Designing an antibody Fv against thiamine biosynthesis protein ThiS

Target sequence: MNPPVDTSTHTPAHAPVTVSVNGEPREVAPGTALDALVGTLTEAHSGVAAALNETVVPRAQWPLTPLAEGDRVEVLTAVQGG

Starting design: VH: QVQLQESGPGLVKPSETLSLTCTVSGGSISGLGYYWGWIRQPPGKGLEWIGSIHYSGSTNYNPSLKSRVTISVDTSKNQFSLKMNSMTAADTAVYYCARIERRIVGGEYPTLIRFVDYWGQGTLVTVSS VL: QSALTQPPSVSGAPGQRVAISCTGSSADSGAFGNVHWYQQLPRTAPKLLIYGNSYRPSGVPDRFSGSQSGTSASLVITGLQPEDEADYFCQSYGRSVGALVFGTGTKVTVL

Predicted complex (target, then binder):
């Protein structure tokens, strides 16, 4: 007997997600988190900030922030003293 | 010290295309930090944002002007440009290029803000037959 | 897209205080966020005066101050000086369009 077809609504395993980074369209793998995206833009360990859909995301939350279709990411250098 | 300088014709005939270039010196256009913008001011009047570009080529335009505006970037020349077609007398203005800084401010609820930290000197464009 | 509303002009004698209001739409009050101010001296380009409601860039005198509440922001000049005679513009960011939005401008006259 064939097992029943899995009716879960899991995202297709390899469908890319399109986000924008500083206005530029970027495809990322499903499940990509913000830290991985920022890492493709800069090797800096400090002085970098990110906002997702106009909301600042603290650095500790970047690995916990998965990207979704249509997300808008702004990555910038944080000015010391500002 | 970053400096921005507009260049292009000061006189444009009605229905023709305005073409302006902004040359950036003292800093790179190819950084993460900034958007690059065009802003105009009709004589004796207020400021109107035309549009902005990131060095990667992504643009955003004033909806009232979007159908006739193109902003582009040439990173090899450290320049960005404005084309505006179908010019009329109402488009007579001083045109400024601008560097738009992004910054995070606030303590409890940090927010992303956007403001012009450097302006070009401006160039008067007159639309006259 | 709507311009921010400013009074067309304000005036004061030297040494006095003037205030310039900048008012956004009440429909956008949650998005009226931080306001920036520019000074435009006669026949010159605008210059950043205040950003993020109240921060002064280096070189801006402390007689210039800014504040924001609700859909309204204010620029205050104390100890008004003749060289403060200029046009002043506020600016915010329109999140729905991704646009810089300028105020209508205020001429400050020193009597």

The starting design sits on several strands of ThiS and their neighboring loops. VH Tyr35, His54, Ser56 and Ser58 gather around target Asn22 to Glu24, while VH Leu32 rests on target Val75. The long CDR-H3 loop covers target Glu54, Val56 and Glu74 to Leu76.

Numbering is sequential along each chain. Binder residues are labelled VH or VL, and all others are the target's. Every structure and binding outcome here comes from computation, not measurement.

1. The candidate swaps VH Arg102 to Pro. This CDR-H3 arginine forms a salt bridge with Glu74, hydrogen-bonds to Asn22 and the Val75 backbone, and touches Leu76. Q: Is the variant predicted to bind more poorly than the starting design? A: Yes, and it has no reliable pose. Proline cannot replace those polar contacts, and its ring may distort the loop.

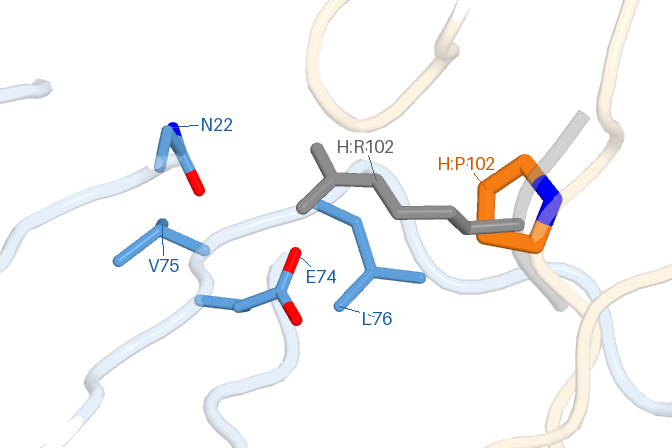
VH Arg102 to Pro beside Asn22, Glu74, Val75 and Leu76, with the old side chain gray, the new one orange and target residues blue. These views use one predicted model apiece and draw its polar contacts as dashes; the discussion ignores those that don't recur across predictions.

2. The swaps are VH Arg102 to Leu and VH Ile104 to Asp, where the isoleucine lies against Val56. Q: Is the predicted effect affinity-enhancing, affinity-reducing or neutral? A: Strongly affinity-reducing, with the placement uncertain. A carboxylate probably suits the nonpolar Val56 surface badly, though this pair cannot separate the two swaps.

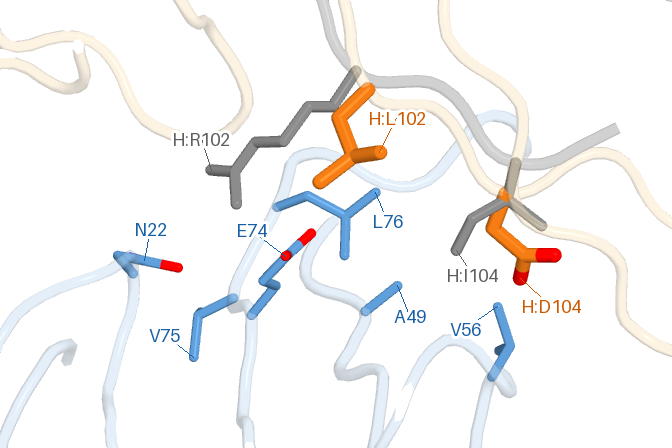
VH Arg102 to Leu and VH Ile104 to Asp near Asn22, Val56, Glu74 and Leu76.

3. This candidate combines VH Arg114 to Pro with VL Arg95 to Lys. The former arginine makes a salt bridge with Glu54, which the latter only grazes. Q: Do the swaps strengthen, weaken or preserve predicted binding? A: They weaken it, and no dependable pose emerges. Lysine keeps its charge, so proline's loss of charge and constraint on the backbone are the likelier causes.

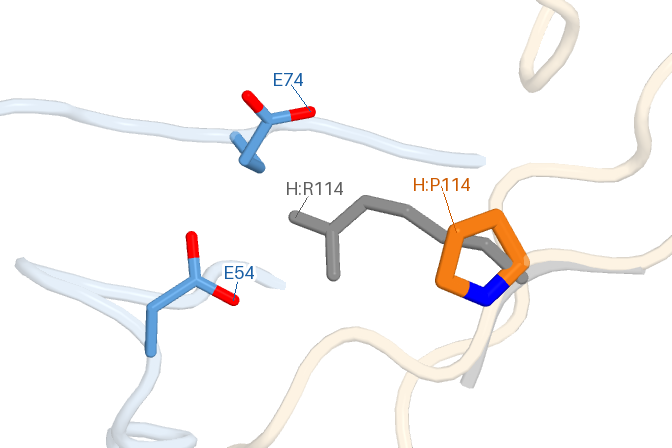
VH Arg114 to Pro, laid onto the earlier design's pose, with Glu54 and Glu74.

4. The swaps are VH Pro110 to Gly, where proline rests on Val56, and VL Arg95 to Ser, at the fringe of Glu54. Q: Is this a poorer predicted binder than the best design so far? A: No, a better one, and both swaps are kept. VH Gly110 makes a backbone-to-backbone hydrogen bond with Val56, and VL Ser95 contacts Glu54. VH Tyr35 and Ser58 gain bonds to the Asn22 backbone, and VH Glu108 reaches Pro58. Glycine's flexibility and free backbone NH may help the loop settle, although the serine could also contribute.

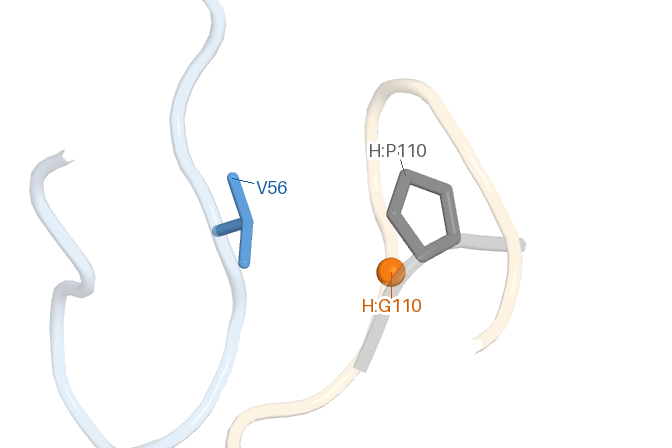
VH Pro110 to Gly beside Val56.

5. Here the swaps are VH Gly33 to Leu and VH Ser58 to Ala. The CDR-H1 glycine brushes Thr77, and the CDR-H2 serine hydrogen-bonds to the backbone from Asn22 to Glu24. Q: How would you classify the predicted effect on affinity? A: About neutral, so neither is kept. Leucine reaches Val79, while alanine stays against Gly23 and Glu24 without the hydrogen bonds. Either those bonds matter little or the new packing offsets their loss.

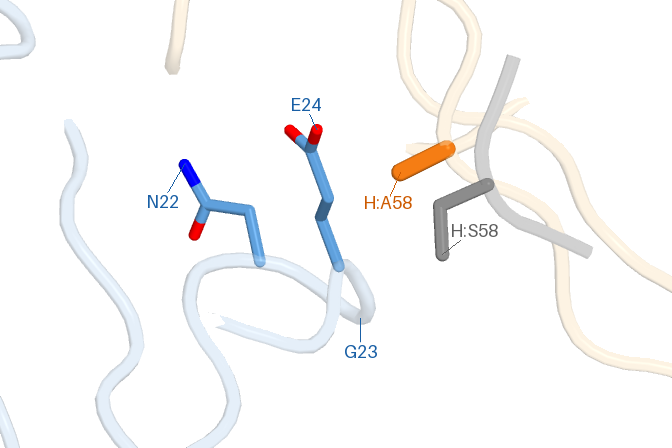
VH Ser58 to Ala beside Asn22, Gly23 and Glu24.

6. The swap is VH Leu112 to Thr. This leucine nestles among Ala51, Glu74 and Leu76, and its backbone bonds to that of Glu54. Q: What is your estimate for binding: stronger, weaker or preserved? A: Weaker, by prediction, with no trustworthy pose. Shorter and more polar, threonine probably fills this patch poorly.

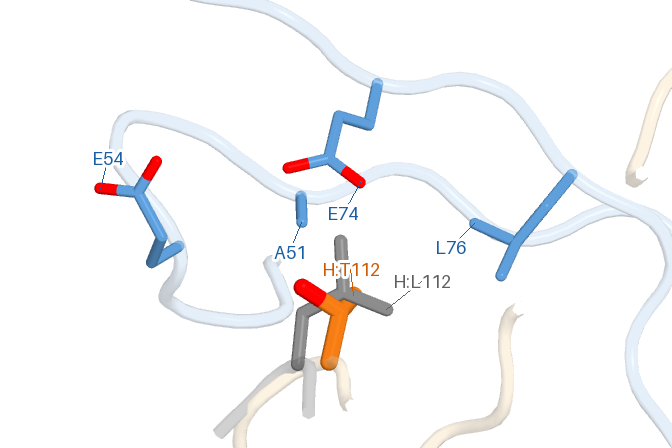
VH Leu112 to Thr among Ala51, Glu54, Glu74 and Leu76.

7. The candidate swaps VH Tyr109 to Trp, at a CDR-H3 position touching Pro58. Q: Is it predicted to bind more poorly than the best design so far? A: No, it binds better in the model and is carried forward. Tryptophan spreads across Val57, Pro58 and Gln61 and makes a backbone bond with Val56. Elsewhere, VH Leu32 picks up Thr42. The larger ring system likely helps by covering more surface.

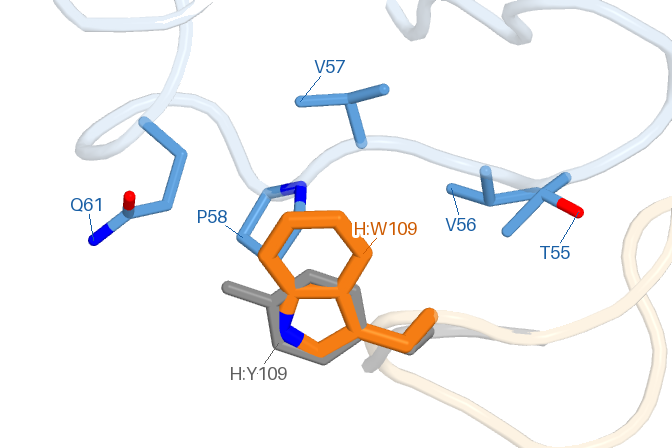
VH Tyr109 to Trp beside Thr55 to Pro58 and Gln61.

8. The swaps are VH Tyr35 to Ser and VH Ser58 to Lys. Tyrosine contacts and hydrogen-bonds to both Asn22 and Glu74, while serine bonds to the Asn22 backbone and touches Gly23 and Glu24. Q: Does the computed affinity rise, fall or hold? A: It falls sharply, and the pose is unresolved. Serine lacks tyrosine's reach, and lysine may crowd the Gly23 loop, so either could be responsible.

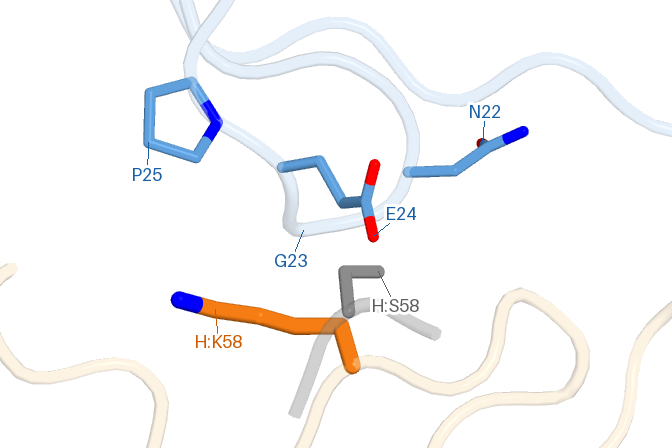
VH Ser58 to Lys beside Asn22, Gly23, Glu24 and Pro25.

9. This candidate pairs VH Glu108 to Phe with VH Leu112 to Lys. Glutamate touches Pro58, and leucine sits among Ala51, Glu54, Glu74 and Leu76. Q: Would you expect binding to be strengthened, weakened or preserved? A: Greatly weakened in the prediction, with no convincing placement. Despite the nearby acids, lysine may pay for burying its charge against Ala51 and Leu76. The phenylalanine's share is unknown.

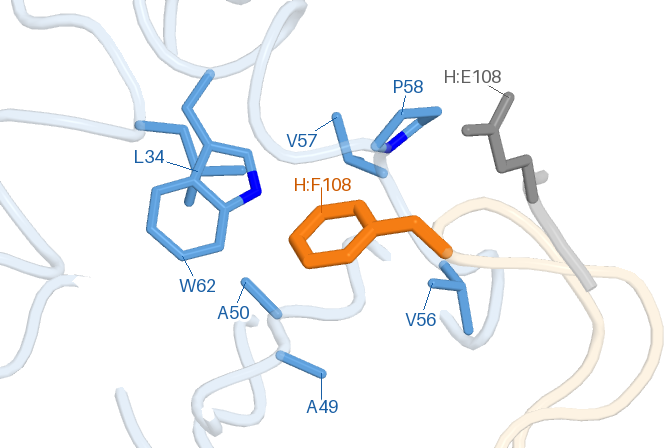
VH Glu108 to Phe, laid onto the earlier design's pose, near Val56, Val57, Pro58 and Trp62.

10. The swap is VH Glu101 to Thr, at a CDR-H3 position with no consistent target contact. Q: Is the variant a poorer predicted binder than the best design so far? A: Yes. Threonine makes no lasting contact either, and VH Trp109 adds one with Thr55. The contacts do not explain the decline.

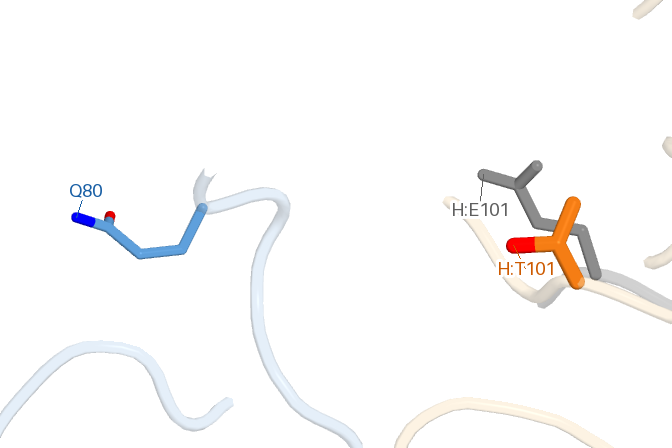
VH Glu101 to Thr, shown with Gln80.

11. The swaps are VH Ser58 to Ala and VH Arg114 to Leu. Serine bonds to the Asn22 backbone, and arginine now bridges both Glu54 and Glu74. Q: Is the pair predicted to enhance affinity, reduce it or leave it alone? A: To reduce it. Alanine still touches Gly23 and Glu24, but leucine has no stable contact. VH Tyr35 loses its Asn22 backbone bond, while VL Tyr93 meets Glu54. Since the alanine was tolerated in candidate 5, the lost salt bridges are the likelier cause.

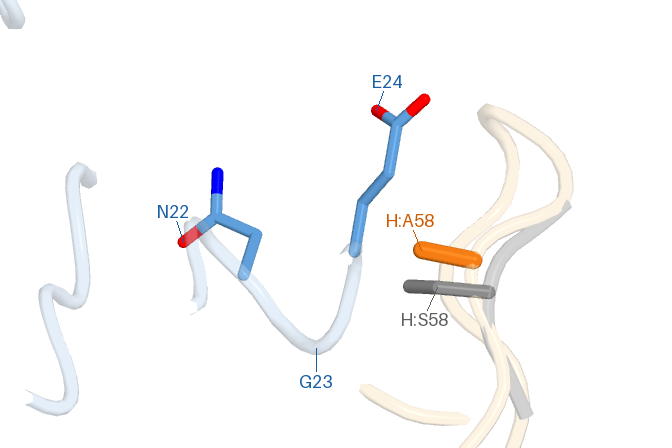
VH Ser58 to Ala with Asn22, Gly23 and Glu24.

12. The candidate swaps VH Trp109 to Pro, where tryptophan covers Val57, Pro58 and Gln61 and bonds to the Val56 backbone. Q: What is your estimate of the effect on binding? A: It weakens, by this prediction. Proline touches only Thr55, and the contacts of VH Glu108 with Pro58 and VH Leu32 with Thr42 disappear. Lacking both a broad ring face and a backbone NH, proline probably cannot hold this stretch.

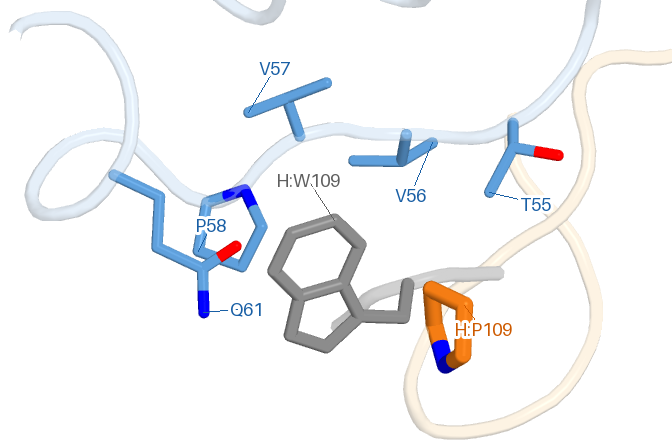
VH Trp109 to Pro beside Thr55 to Pro58 and Gln61.

13. The swap is VH Tyr35 to His, replacing the ring that links Asn22 and Glu74. Q: Is modelled binding poorer than for the best design so far? A: Yes, poorer. Histidine only skims Glu74. VH Ser58 and Trp109 lose their bonds to the target backbone and VH Leu32 leaves Thr42, though VL Tyr93 gains Glu54. Histidine seems too short to span the gap, which may loosen the wider interface.

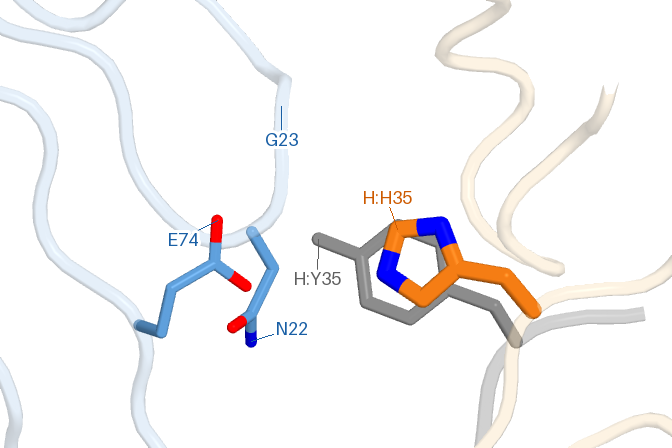
VH Tyr35 to His beside Asn22, Gly23 and Glu74.

14. The swaps are VH Leu32 to Ile and VH Gly110 to Trp. Leucine rests on Thr42, Val75 and Leu76, and glycine pairs with the Val56 backbone. Q: Is the predicted effect enhancing, reducing or neutral? A: Strongly affinity-reducing, leaving the pose in doubt. Tryptophan may not fit where the two backbones come close, though isoleucine's different branching could also matter.

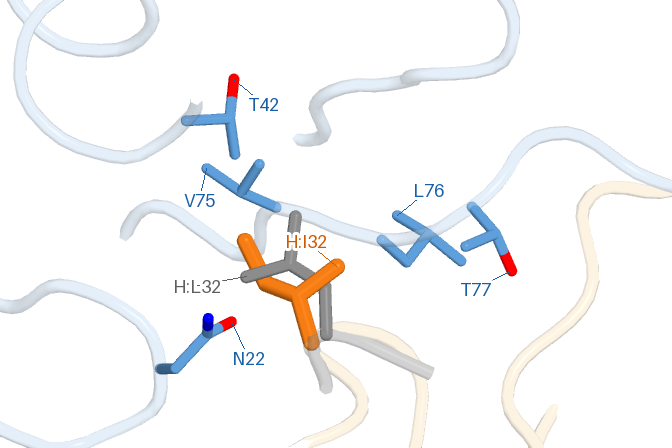
VH Leu32 to Ile near Thr42, Val75, Leu76 and Thr77.

15. This candidate combines VH Gly33 to Asn with VH Arg102 to Leu. Glycine hardly reaches Thr77, while arginine engages Asn22, Glu74, Val75 and Leu76. Q: Do the swaps strengthen, weaken or preserve predicted binding? A: They strengthen it, and both are kept. Asparagine lies against Leu76 and hydrogen-bonds to the side chain and backbone of Thr77, while leucine rests on Glu74. VH Tyr35 trades packing on Asn22 for a bond to the Gly23 backbone, VH Ile104 gains Leu76, and VH Leu32 leaves Thr42. VH Arg114 comes near the like-charged Arg72. The new hydrogen bonds may make up for the lost arginine, but neither swap is tested alone. Leucine's acceptance here points to the aspartate as the trouble in candidate 2.

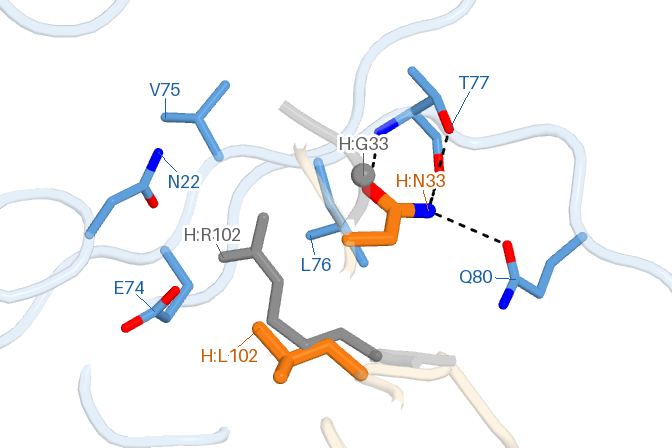
VH Gly33 to Asn and VH Arg102 to Leu near Asn22 and Glu74 to Thr77.

16. The swaps are VH Leu112 to Ala and VH Arg114 to Glu. Leucine fills the patch by Ala51 and Leu76, and arginine pairs with Glu54 and Glu74 close to Arg72. Q: Is this a poorer predicted binder than the best design so far? A: Yes, much poorer, with no settled pose. Alanine probably leaves a gap, and glutamate would face two acids, likely outweighing any attraction to Arg72.

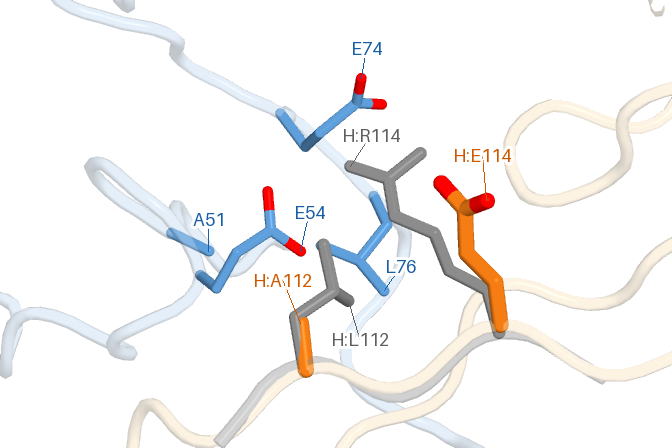
VH Leu112 to Ala and VH Arg114 to Glu, laid onto the earlier design's pose, with Ala51, Glu54, Glu74 and Leu76.

17. The swaps are VH Leu112 to Gln, in the same patch, and VL Ser95 to Ala, which lightly touches Glu54 and Arg72. Q: How would you classify the predicted effect on affinity? A: Strongly reducing, and the placement is unreliable. The serine is peripheral, so the likelier cause is a polar amide where leucine packed.

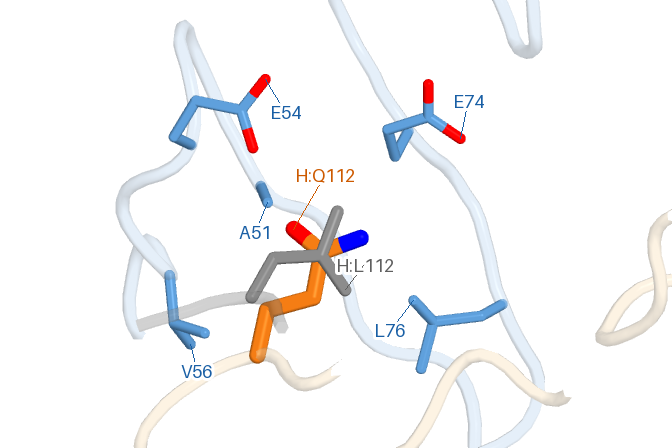
VH Leu112 to Gln among Ala51, Glu54, Val56, Glu74 and Leu76.

The best design overall is candidate 15: VH: QVQLQESGPGLVKPSETLSLTCTVSGGSISGLNYYWGWIRQPPGKGLEWIGSIHYSGSTNYNPSLKSRVTISVDTSKNQFSLKMNSMTAADTAVYYCARIELRIVGGEWGTLIRFVDYWGQGTLVTVSS VL: QSALTQPPSVSGAPGQRVAISCTGSSADSGAFGNVHWYQQLPRTAPKLLIYGNSYRPSGVPDRFSGSQSGTSASLVITGLQPEDEADYFCQSYGSSVGALVFGTGTKVTVL

It carries VH Gly33 to Asn, Arg102 to Leu, Tyr109 to Trp and Pro110 to Gly, plus VL Arg95 to Ser. It is predicted to bind far better than the start, with moderate confidence in the modelled interface.

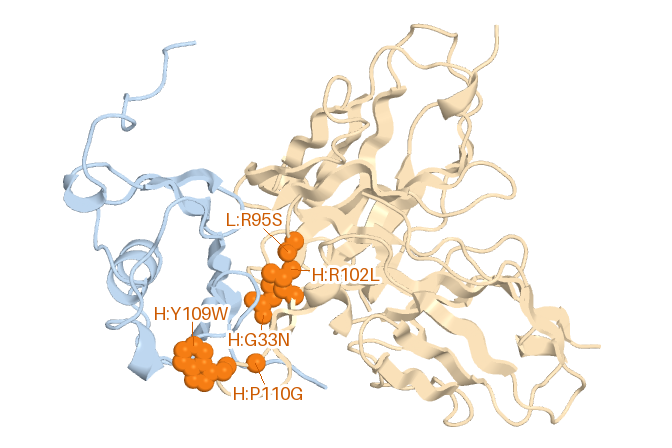
The whole final complex, with the target pale blue, the binder pale orange and side chains that differ from the start as orange spheres.

What does ThiS want from a binder? The predictions favor leucine at VH 112 over Ala51 and Leu76, a positive charge at VH 114 for Glu54 and Glu74, and tyrosine at VH 35 linking Glu74 to the Asn22 loop. Along Val56 to Gln61, they favor a large aromatic at VH 109 and, on the evidence of paired swaps, glycine at VH 110 and a nonpolar side chain at VH 104. Asparagine at VH 33, bonding to Thr77, does well together with leucine at VH 102.

The predictions argue against proline at VH 102, 109 or 114, shorter side chains at VH 35, and small, polar or charged replacements at VH 112. Bulk at VH 110 and acids at VH 104 or 114 also look unfavorable, though each appears only alongside another swap. VH Glu101 seems worth keeping even without a steady target contact.